# Designing a minibinder against corrinoid adenosyltransferase

The target is corrinoid adenosyltransferase from Bacillota, possibly one domain of it.

Target sequence: MKITTKTGDQGSTDVRNQRLEKDHPLIGTLGLIDEVMASFIYAQANYPEKLDEFKDRVQELVLMSAIVAGYKTIDAFKQELITNLETTIDAVQHLDLDWYYPFNDVYRATLNVLRTQVRKMERSIIATFKETTDYPIIRIYVNRLSDYIFALMNKV

Starting binder: SNSEMVRILRSAISVLESLLEEAERRLSSLSSSSSSSSSENLREKIEWFREMIEEFEEFLEEYQ

This is the structural model for those sequences.
């Protein structure tokens, strides 16, 4: 059965197909989470001593993916995941942070590409939450995640 | 599409398997004389990774 969710002929849609109605935007968002995980791993593999903590970020993203897909309840997504990002963000708050186009600096350029991909993923998550369950703690986490990467670009 | 979802799910399982192997290596290197809270934290992570792998494998079956 075909699912048409935005037209006003809602009565032709089988209730069992509600999951299928969300599959298209959900698949897109899960794909972007996968892309962002790949970019965290790419950065970590190139800079393993500086970016070992990215293994923890990937674990957090896998958990987020499970919640978005409906396998885990939101209770599994603890506030400490946000607090851990904020520790890194706060460590650079004393600096005047105004530069972020790192020509000739492959480390910071790699982080900057990741930051933009995280922001693309954030937009997809927000759009998906308009069609499914809205999880404010995940919206906060992904918002902090791009700030966390920017903070890393500004560390020694 | 179903084939894209299969690729995404297999990628997540592969990532979890890599994290699990790392945690298992760390636990093994702590040895029996290292005790209690570090080992307990690693065992909890290992169990979490195993549960997540199982959950993703179940979801994968819906798309195959």
């Amino acid at each position: 059965m075909k699912i048409t969710t935005k037209t006003g002929d809602q009565g032709s849609t089988d209730v069992r197909n509600q999951r299928l109605e969300k599959d298209h935007p959900l698949i897109g968002t899960l794909g972007l989470i996968d892309e962002v995980m790949a970019s965290f791993i790419y950065a970590q593999a190139n800079y393993p001593e500086k970016l070992d903590e990215f293994k923890d970020r990937v674990q957090e993203l896998v958990l987020m993916s499970a919640i978005v897909a409906g396998y885990k309840t939101i209770d599994a997504f603890k506030q400490e995941l946000i607090t851990n990002l904020e520790t890194t963000i706060d460590a650079v708050q004393h600096l005047d942070l105004d530069w972020y186009y790192p020509f000739n600096d492959v480390y910071r350029a790699t982080l900057n590409v990741l930051r933009t991909q995280v922001r693309k993923m954030e937009r997809s998550i927000i759009a998906t939450f308009k069609e499914t369950t809205d999880y404010p703690i995940i919206r906060i986490y992904v918002n902090r995640l791009s700030d966390y990467i920017f903070a890393l670009m500004n560390k020694v | 599409s179903n084939s894209e979802m299969v690729r995404i799910l297999r990628s997540a399982i592969s990532v979890l398997e890599s994290l699990l192997e790392e945690a298992e290596r760390r636990l093994s290197s702590l040895s029996s004389s290292s005790s209690s809270s570090s080992s307990e934290n690693l065992r909890e992570k290992i169990e979490w990774f195993r549960e997540m792998i199982e959950e993703f494998e179940e979801f994968l079956e819906e798309y195959q």

All structures and binding changes here are computed predictions, not laboratory measurements.

## 1. Positions 22 and 49

The binder receives glutamine in place of Glu22, which forms a salt bridge with the target's Lys55, and histidine in place of Phe49, which rests against the target's Gln59. If both are introduced, binding is predicted to weaken sharply. The variant cannot be placed reliably on the target. Lost charge, lost hydrophobic surface or both could be responsible. The starting design remains the baseline, the best design so far.

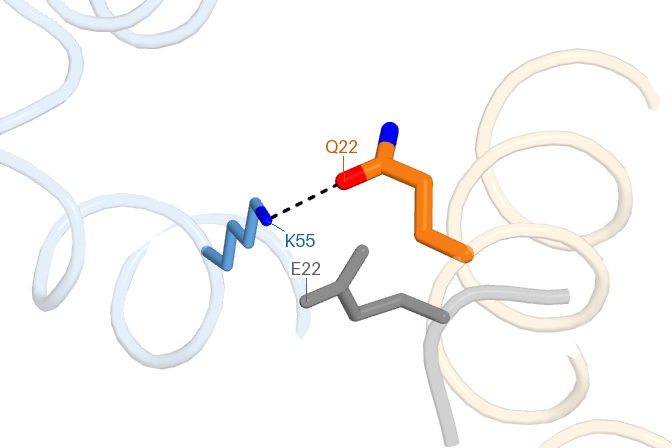
Glutamine in place of Glu22 near the target's Lys55, with the old side chain gray, the new one orange and target residues blue. Dashes in these pictures mark polar contacts in a single prediction; the text counts only contacts that most of the models share.

## 2. Position 49

This step tests lysine in place of the binder's Phe49, the ring against target Gln59. When it is introduced, the predicted complex is weaker, and its arrangement is uncertain. A flexible, charged chain is probably a poor substitute for a flat hydrophobic surface. Phe49 stays.

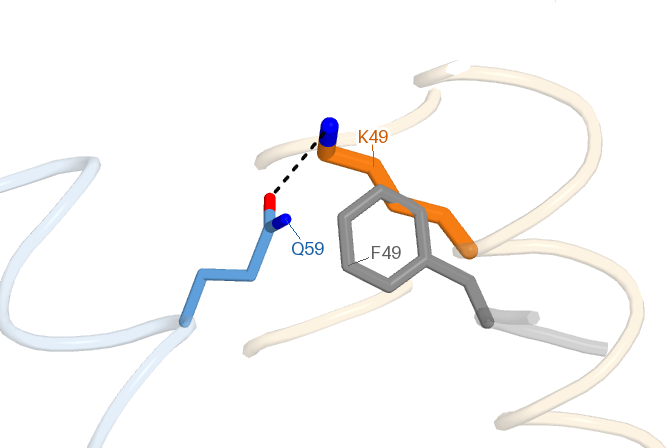
Lysine in place of Phe49, with target Gln59.

## 3. Position 19

The binder's Leu19, in the first helix, also touches target Gln59. Tyrosine in place of Leu19 renders the binder much less potent in the prediction, and no dependable binding mode emerges. The ring may be too large for the space leucine fills. The baseline is unchanged.

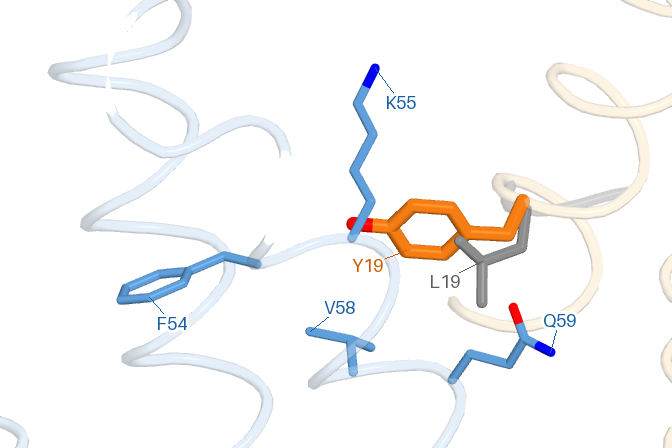
Tyrosine in place of Leu19, with target Phe54, Lys55, Val58 and Gln59.

## 4. Positions 19 and 49

The binder takes isoleucine in place of Leu19 and alanine in place of Phe49, both of which contact target Gln59. If the pair is introduced, binding is expected to weaken greatly. The new contacts are uncertain. Isoleucine branches nearer the backbone and alanine removes the ring, so either could spoil the fit. Neither is kept.

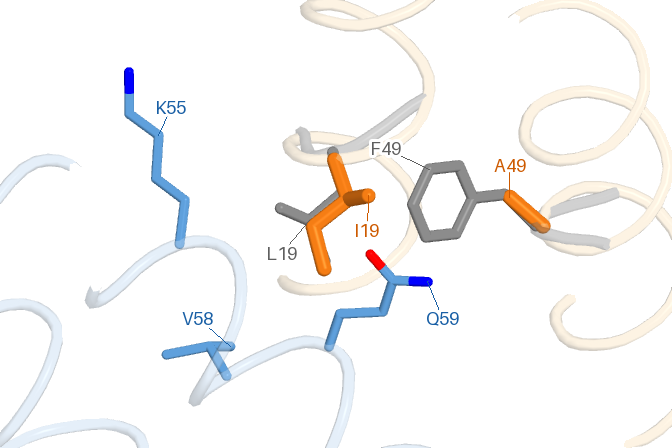
Isoleucine in place of Leu19 and alanine in place of Phe49, laid onto the earlier design's pose, with target Lys55, Val58 and Gln59.

## 5. Position 52

Met52, in the binder's second helix, lies against the target's Val62, Ala66 and Lys72. When glutamine in place of Met52 is introduced, the modelled complex is weaker, with no trustworthy orientation. Glutamine is similar in length, but its polar amide probably suits the nonpolar valine and alanine less well. Met52 stays.

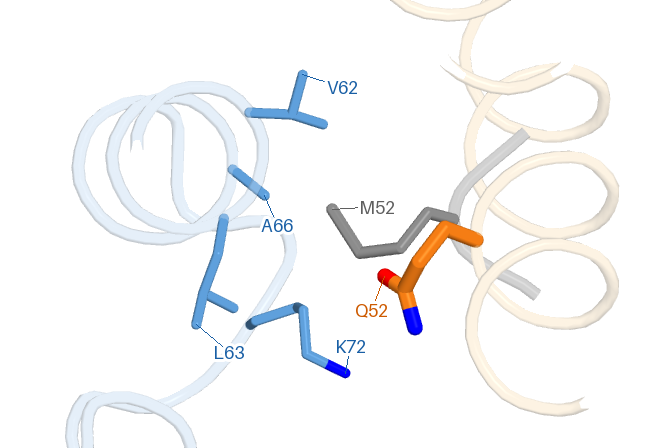
Glutamine in place of Met52, with target Val62, Leu63, Ala66 and Lys72.

## 6. Position 16

The binder's Leu16 makes a hydrophobic contact with target Val62. Phenylalanine in place of Leu16 renders the binder far less potent by prediction, and leaves its position unresolved. Since both residues are hydrophobic, size or shape is the likely problem. The baseline keeps leucine.

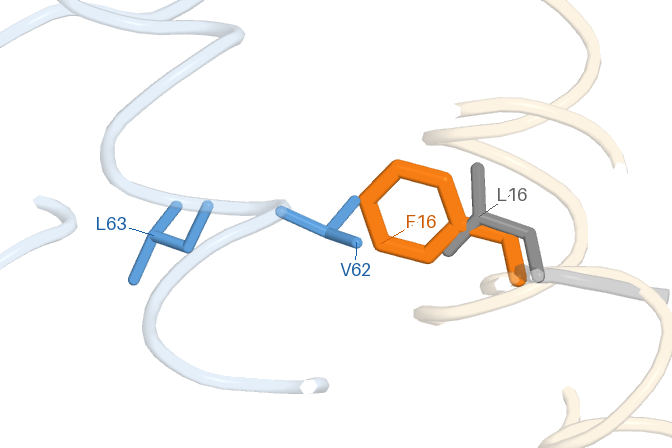
Phenylalanine in place of Leu16, laid onto the earlier design's pose, with target Val62 and Leu63.

## 7. Position 59

The binder's Phe59 leans on Tyr71, in a target loop. If glutamate in place of Phe59 is introduced, binding is predicted to improve. Glu59 still touches Tyr71 and adds a salt bridge with target Arg16. Elsewhere, the binder's Leu9 now reaches Tyr71, and its Leu19 reaches target Lys55. A polar side chain seems to suit this spot, and the added contacts may also help. This variant becomes the baseline.

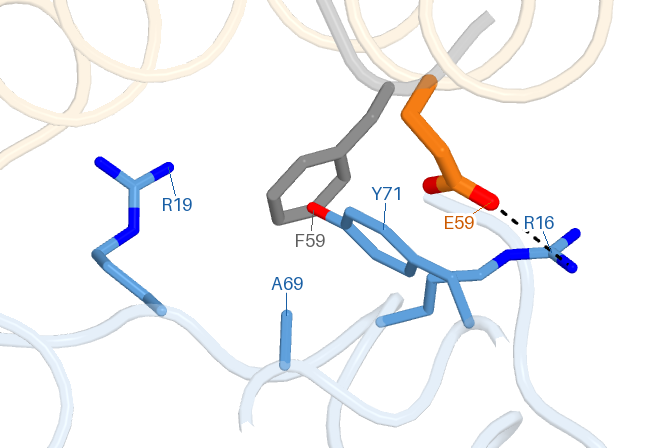
Glutamate in place of Phe59, with target Arg16, Arg19, Ala69 and Tyr71.

## 8. Position 5

Met5, near the start of the binder, covers the target's Ile27 and Leu30. When valine in place of Met5 is introduced, the computed complex is much weaker. Val5 only grazes target Ile27 and Tyr71, and the binder's Ile8 loses its contact with target Gly31. Valine is probably too short to fill this hydrophobic patch. Met5 stays.

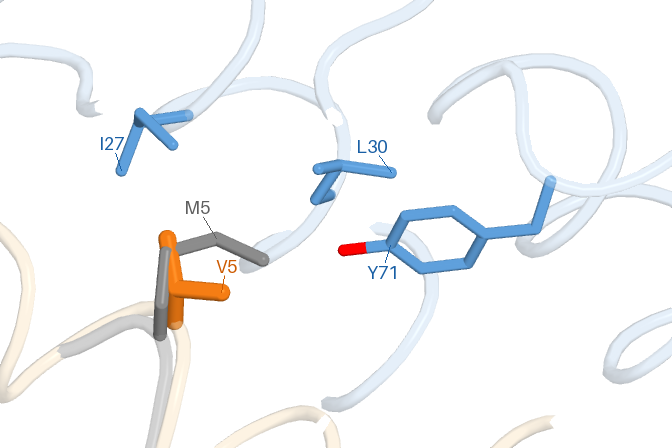
Valine in place of Met5, with target Ile27, Leu30 and Tyr71.

## 9. Positions 26 and 45

The binder's Arg26 forms a salt bridge with target Asp52, while sitting near the like-charged Lys55, and its Lys45 pairs with target Asp56. Phenylalanine in place of Arg26, with valine in place of Lys45, renders the binder far less potent in the model. No reliable complex is found. Removing the positive partners of these aspartates is a plausible cause, though the replacements cannot be judged separately. Both are dropped.

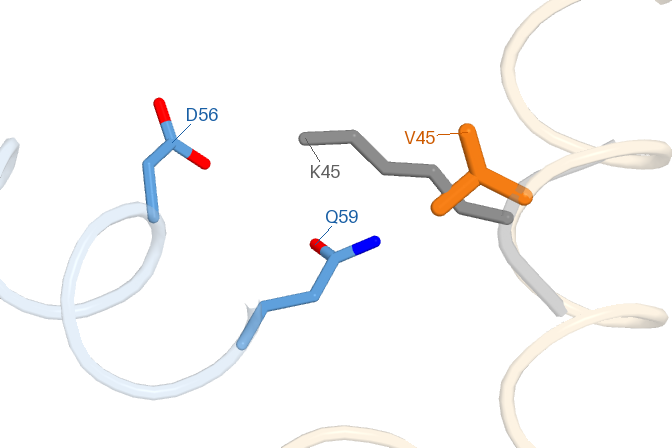
Valine in place of Lys45, laid onto the earlier design's pose, with target Asp56 and Gln59.

## 10. Position 19

In the baseline, the binder's Leu19 contacts target Lys55 and Gln59. If arginine in place of Leu19 is introduced, binding is expected to weaken severely. The binder's placement becomes doubtful. Arginine may fit the space poorly, as tyrosine seems to, and would bring positive charge near Lys55. Leucine is retained.

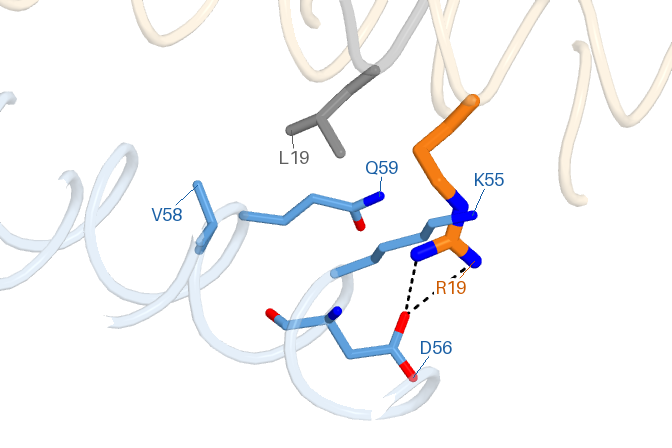
Arginine in place of Leu19, with target Lys55, Asp56, Val58 and Gln59.

## 11. Positions 26 and 62

The binder gets lysine in place of Arg26, the partner of target Asp52, and alanine in place of Glu62, which forms a salt bridge with target Arg16. When both are introduced, the predicted complex is weaker. Neither new residue holds a consistent target contact. The binder's Glu22 also ends up near the like-charged Asp52, and its Met5 leaves target Ile27. The lost salt bridges may explain the decline, and a positive charge alone does not preserve the one at position 26. The baseline stands.

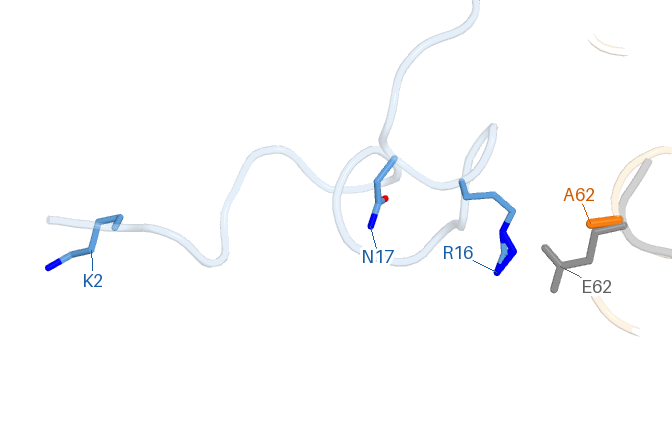
Alanine in place of Glu62, with target Lys2, Arg16 and Asn17.

## 12. Position 19

This step removes the binder side chain lying against target Lys55 and Gln59. Glycine in place of Leu19 renders the binder much less potent, as predicted, with no settled position on the target. Glycine probably leaves a gap and may loosen the helix. With larger residues also faring badly, the site appears to need leucine's size and shape. Leu19 stays.

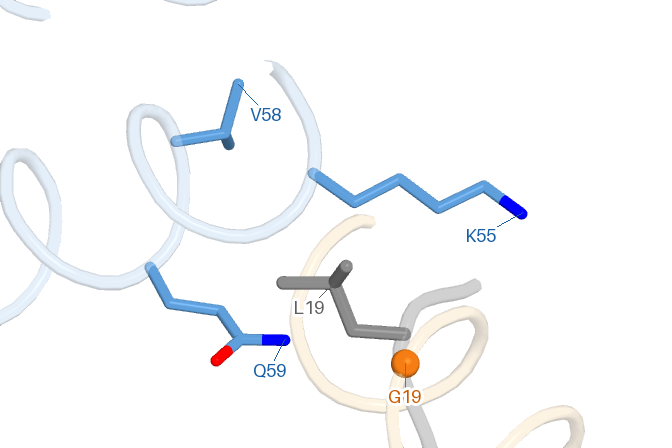
Glycine in place of Leu19, with target Lys55, Val58 and Gln59.

## 13. Positions 15 and 49

The binder takes leucine in place of Val15, which only brushes target Ile41, Val58 and Val62, and alanine in place of Phe49, which meets target Gln59. If they are introduced together, predicted binding will fall steeply. The resulting contacts are uncertain. Every variant lacking Phe49 has fared worse, so this says little about Leu15 itself. Neither is carried forward.

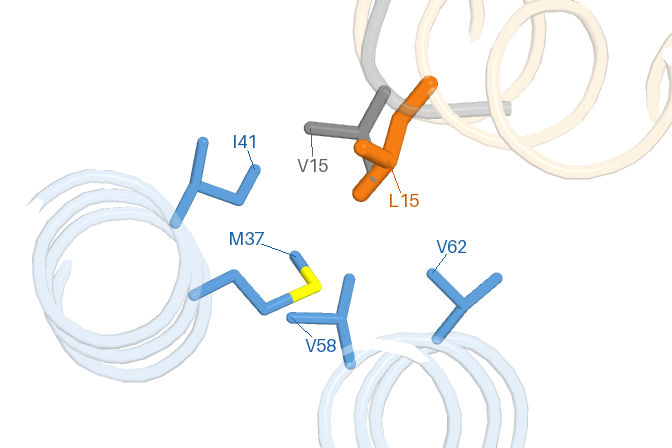
Leucine in place of Val15, with target Met37, Ile41, Val58 and Val62.

## 14. Position 16

The replacement is tyrosine in place of Leu16, the binder residue against target Val62. When it is introduced, the modelled complex is far weaker and has no well-defined geometry. This echoes phenylalanine and suggests that an aromatic ring does not fit here. The baseline is unchanged.

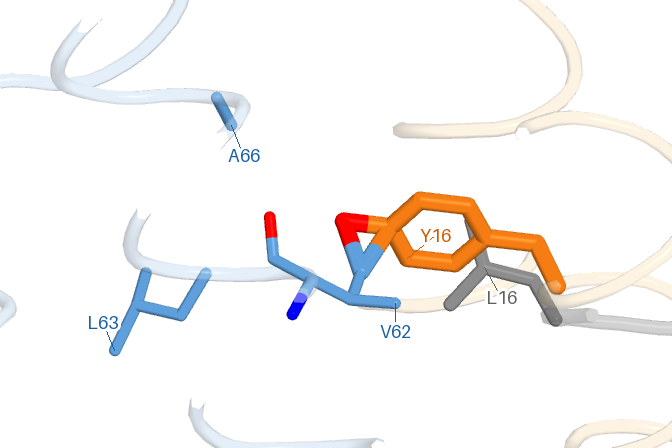
Tyrosine in place of Leu16, with target Val62, Leu63 and Ala66.

## 15. Position 59

The binder's Glu59 pairs with target Arg16 and touches target Tyr71. Histidine in place of Glu59 renders the binder more potent in the prediction. His59 keeps the Tyr71 contact but has no salt bridge, so that bridge is evidently dispensable. A small polar ring may suit the site better than either glutamate or phenylalanine, though the contacts alone do not explain the gain. His59 enters the baseline.

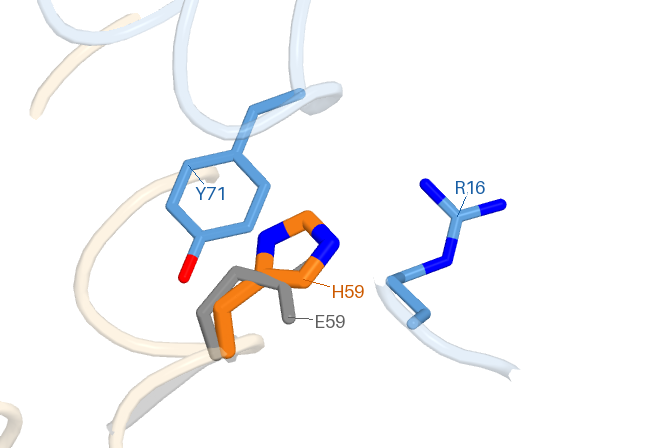
Histidine in place of Glu59, with target Arg16 and Tyr71.

## 16. Positions 16 and 56

The binder receives glutamine in place of Leu16, which touches target Val62, and tyrosine in place of Phe56, which touches target Val62, Ala66 and Tyr71. If both are introduced, binding is predicted to weaken greatly. Gln16 still meets Val62. Tyr56 loses Val62, keeps the other contacts and hydrogen-bonds to the Ala66 backbone. That bond may not repay the cost of putting polar groups on a hydrophobic surface, though neither replacement is tested alone. Both are dropped.

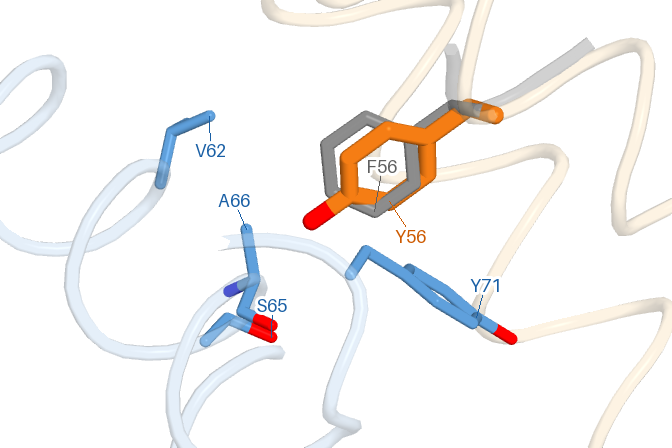
Tyrosine in place of Phe56, with target Val62, Ser65, Ala66 and Tyr71.

## 17. Positions 8 and 22

The binder gets tyrosine in place of Ile8, which lies on target Leu30 and Gly31, and aspartate in place of Glu22, which touches target Lys55 and forms a salt bridge with it. When both are introduced, the computed complex is tighter. Tyr8 sits against Leu30 and target Ser65, hydrogen-bonding to the serine's side chain and backbone, while Asp22 preserves the Lys55 interactions. The new hydrogen bonds are a plausible source of the gain, but the credit belongs to the pair. Both join the baseline.

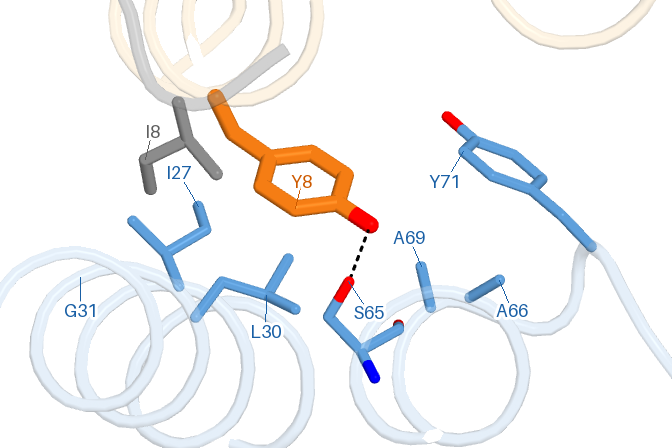
Tyrosine in place of Ile8, with target residues including Leu30, Gly31 and Ser65.

## 18. Position 11

The binder's Ser11 hydrogen-bonds to target Asp34. Histidine in place of Ser11 leaves the binder's predicted potency about the same. His11 keeps the hydrogen bond and also rests against Asp34, so the site seems to accept a larger donor without rewarding it. The baseline retains serine.

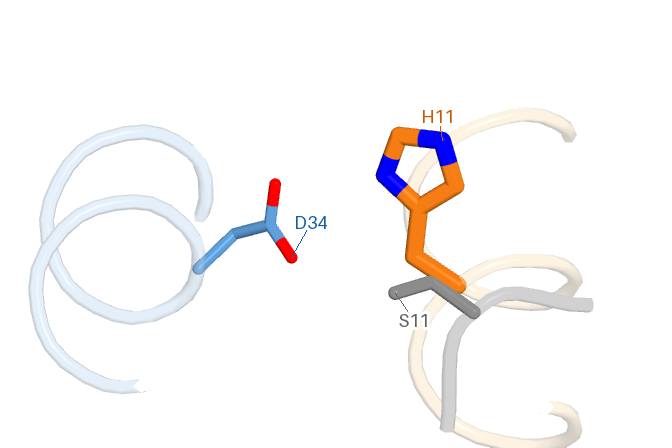
Histidine in place of Ser11, with target Asp34.

## 19. Positions 19 and 48

The binder takes valine in place of Leu19, which contacts target Lys55 and Gln59, and phenylalanine in place of Trp48, which contacts target Gln59 and Leu63. If both are introduced, binding is expected to weaken sharply. Val19 keeps only Gln59 and Phe48 only Leu63, and the binder's Arg26 and Lys45 lose their salt bridges. Its Tyr8 gains target Ala69, and its Val15 gains target Met37 and Val62, but these do not compensate. The smaller side chains may let the binder shift away from the target's aspartates. Neither is kept.

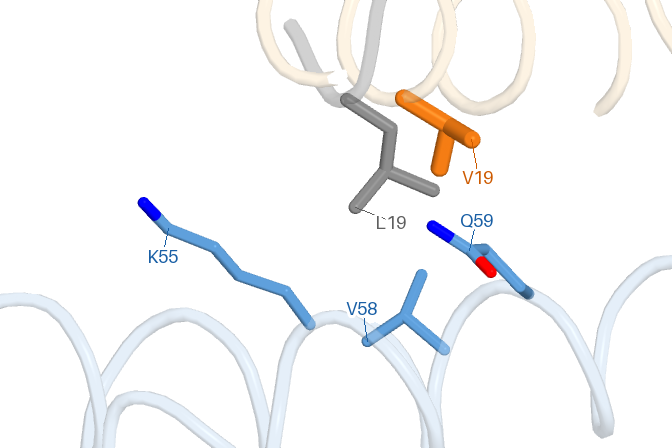
Valine in place of Leu19, with target Lys55, Val58 and Gln59.

## The final design and what the target wants

The best design is the baseline from step 17, with tyrosine in place of Ile8, aspartate in place of Glu22 and histidine in place of Phe59. It is predicted to bind far better than the start, and its interface is modelled with confidence.

Final binder: SNSEMVRYLRSAISVLESLLEDAERRLSSLSSSSSSSSSENLREKIEWFREMIEEFEEHLEEYQ

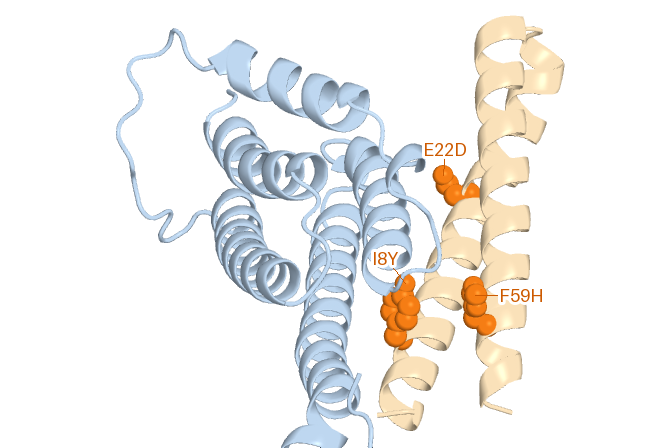
The final complex, with the target pale blue, the binder pale orange and side chains that differ from the start as orange spheres.

The predictions favor closely fitted hydrophobic residues along the target's helices. On the binder, that means leucine at 16 against target Val62, leucine at 19 against Lys55 and Gln59, phenylalanine at 49 against Gln59, and methionine at 5 and 52, against Leu30 and Lys72 respectively. The binder's Trp48 and Phe56 also seem worth keeping, though they are only changed in pairs.

Around this core, the predictions favor matched polar groups. The binder's Asp22, Arg26 and Lys45 pair with the target's Lys55, Asp52 and Asp56, and its Tyr8 hydrogen-bonds to Ser65, all supported only by paired replacements. Binder position 11 accepts serine or histidine facing Asp34, and position 59 does best with histidine against Tyr71.

They disfavor aromatic rings at binder positions 16 and 19, shortened side chains at 5 and 19, polar substitutes at 49 and 52, and changes that strip away several salt bridges at once.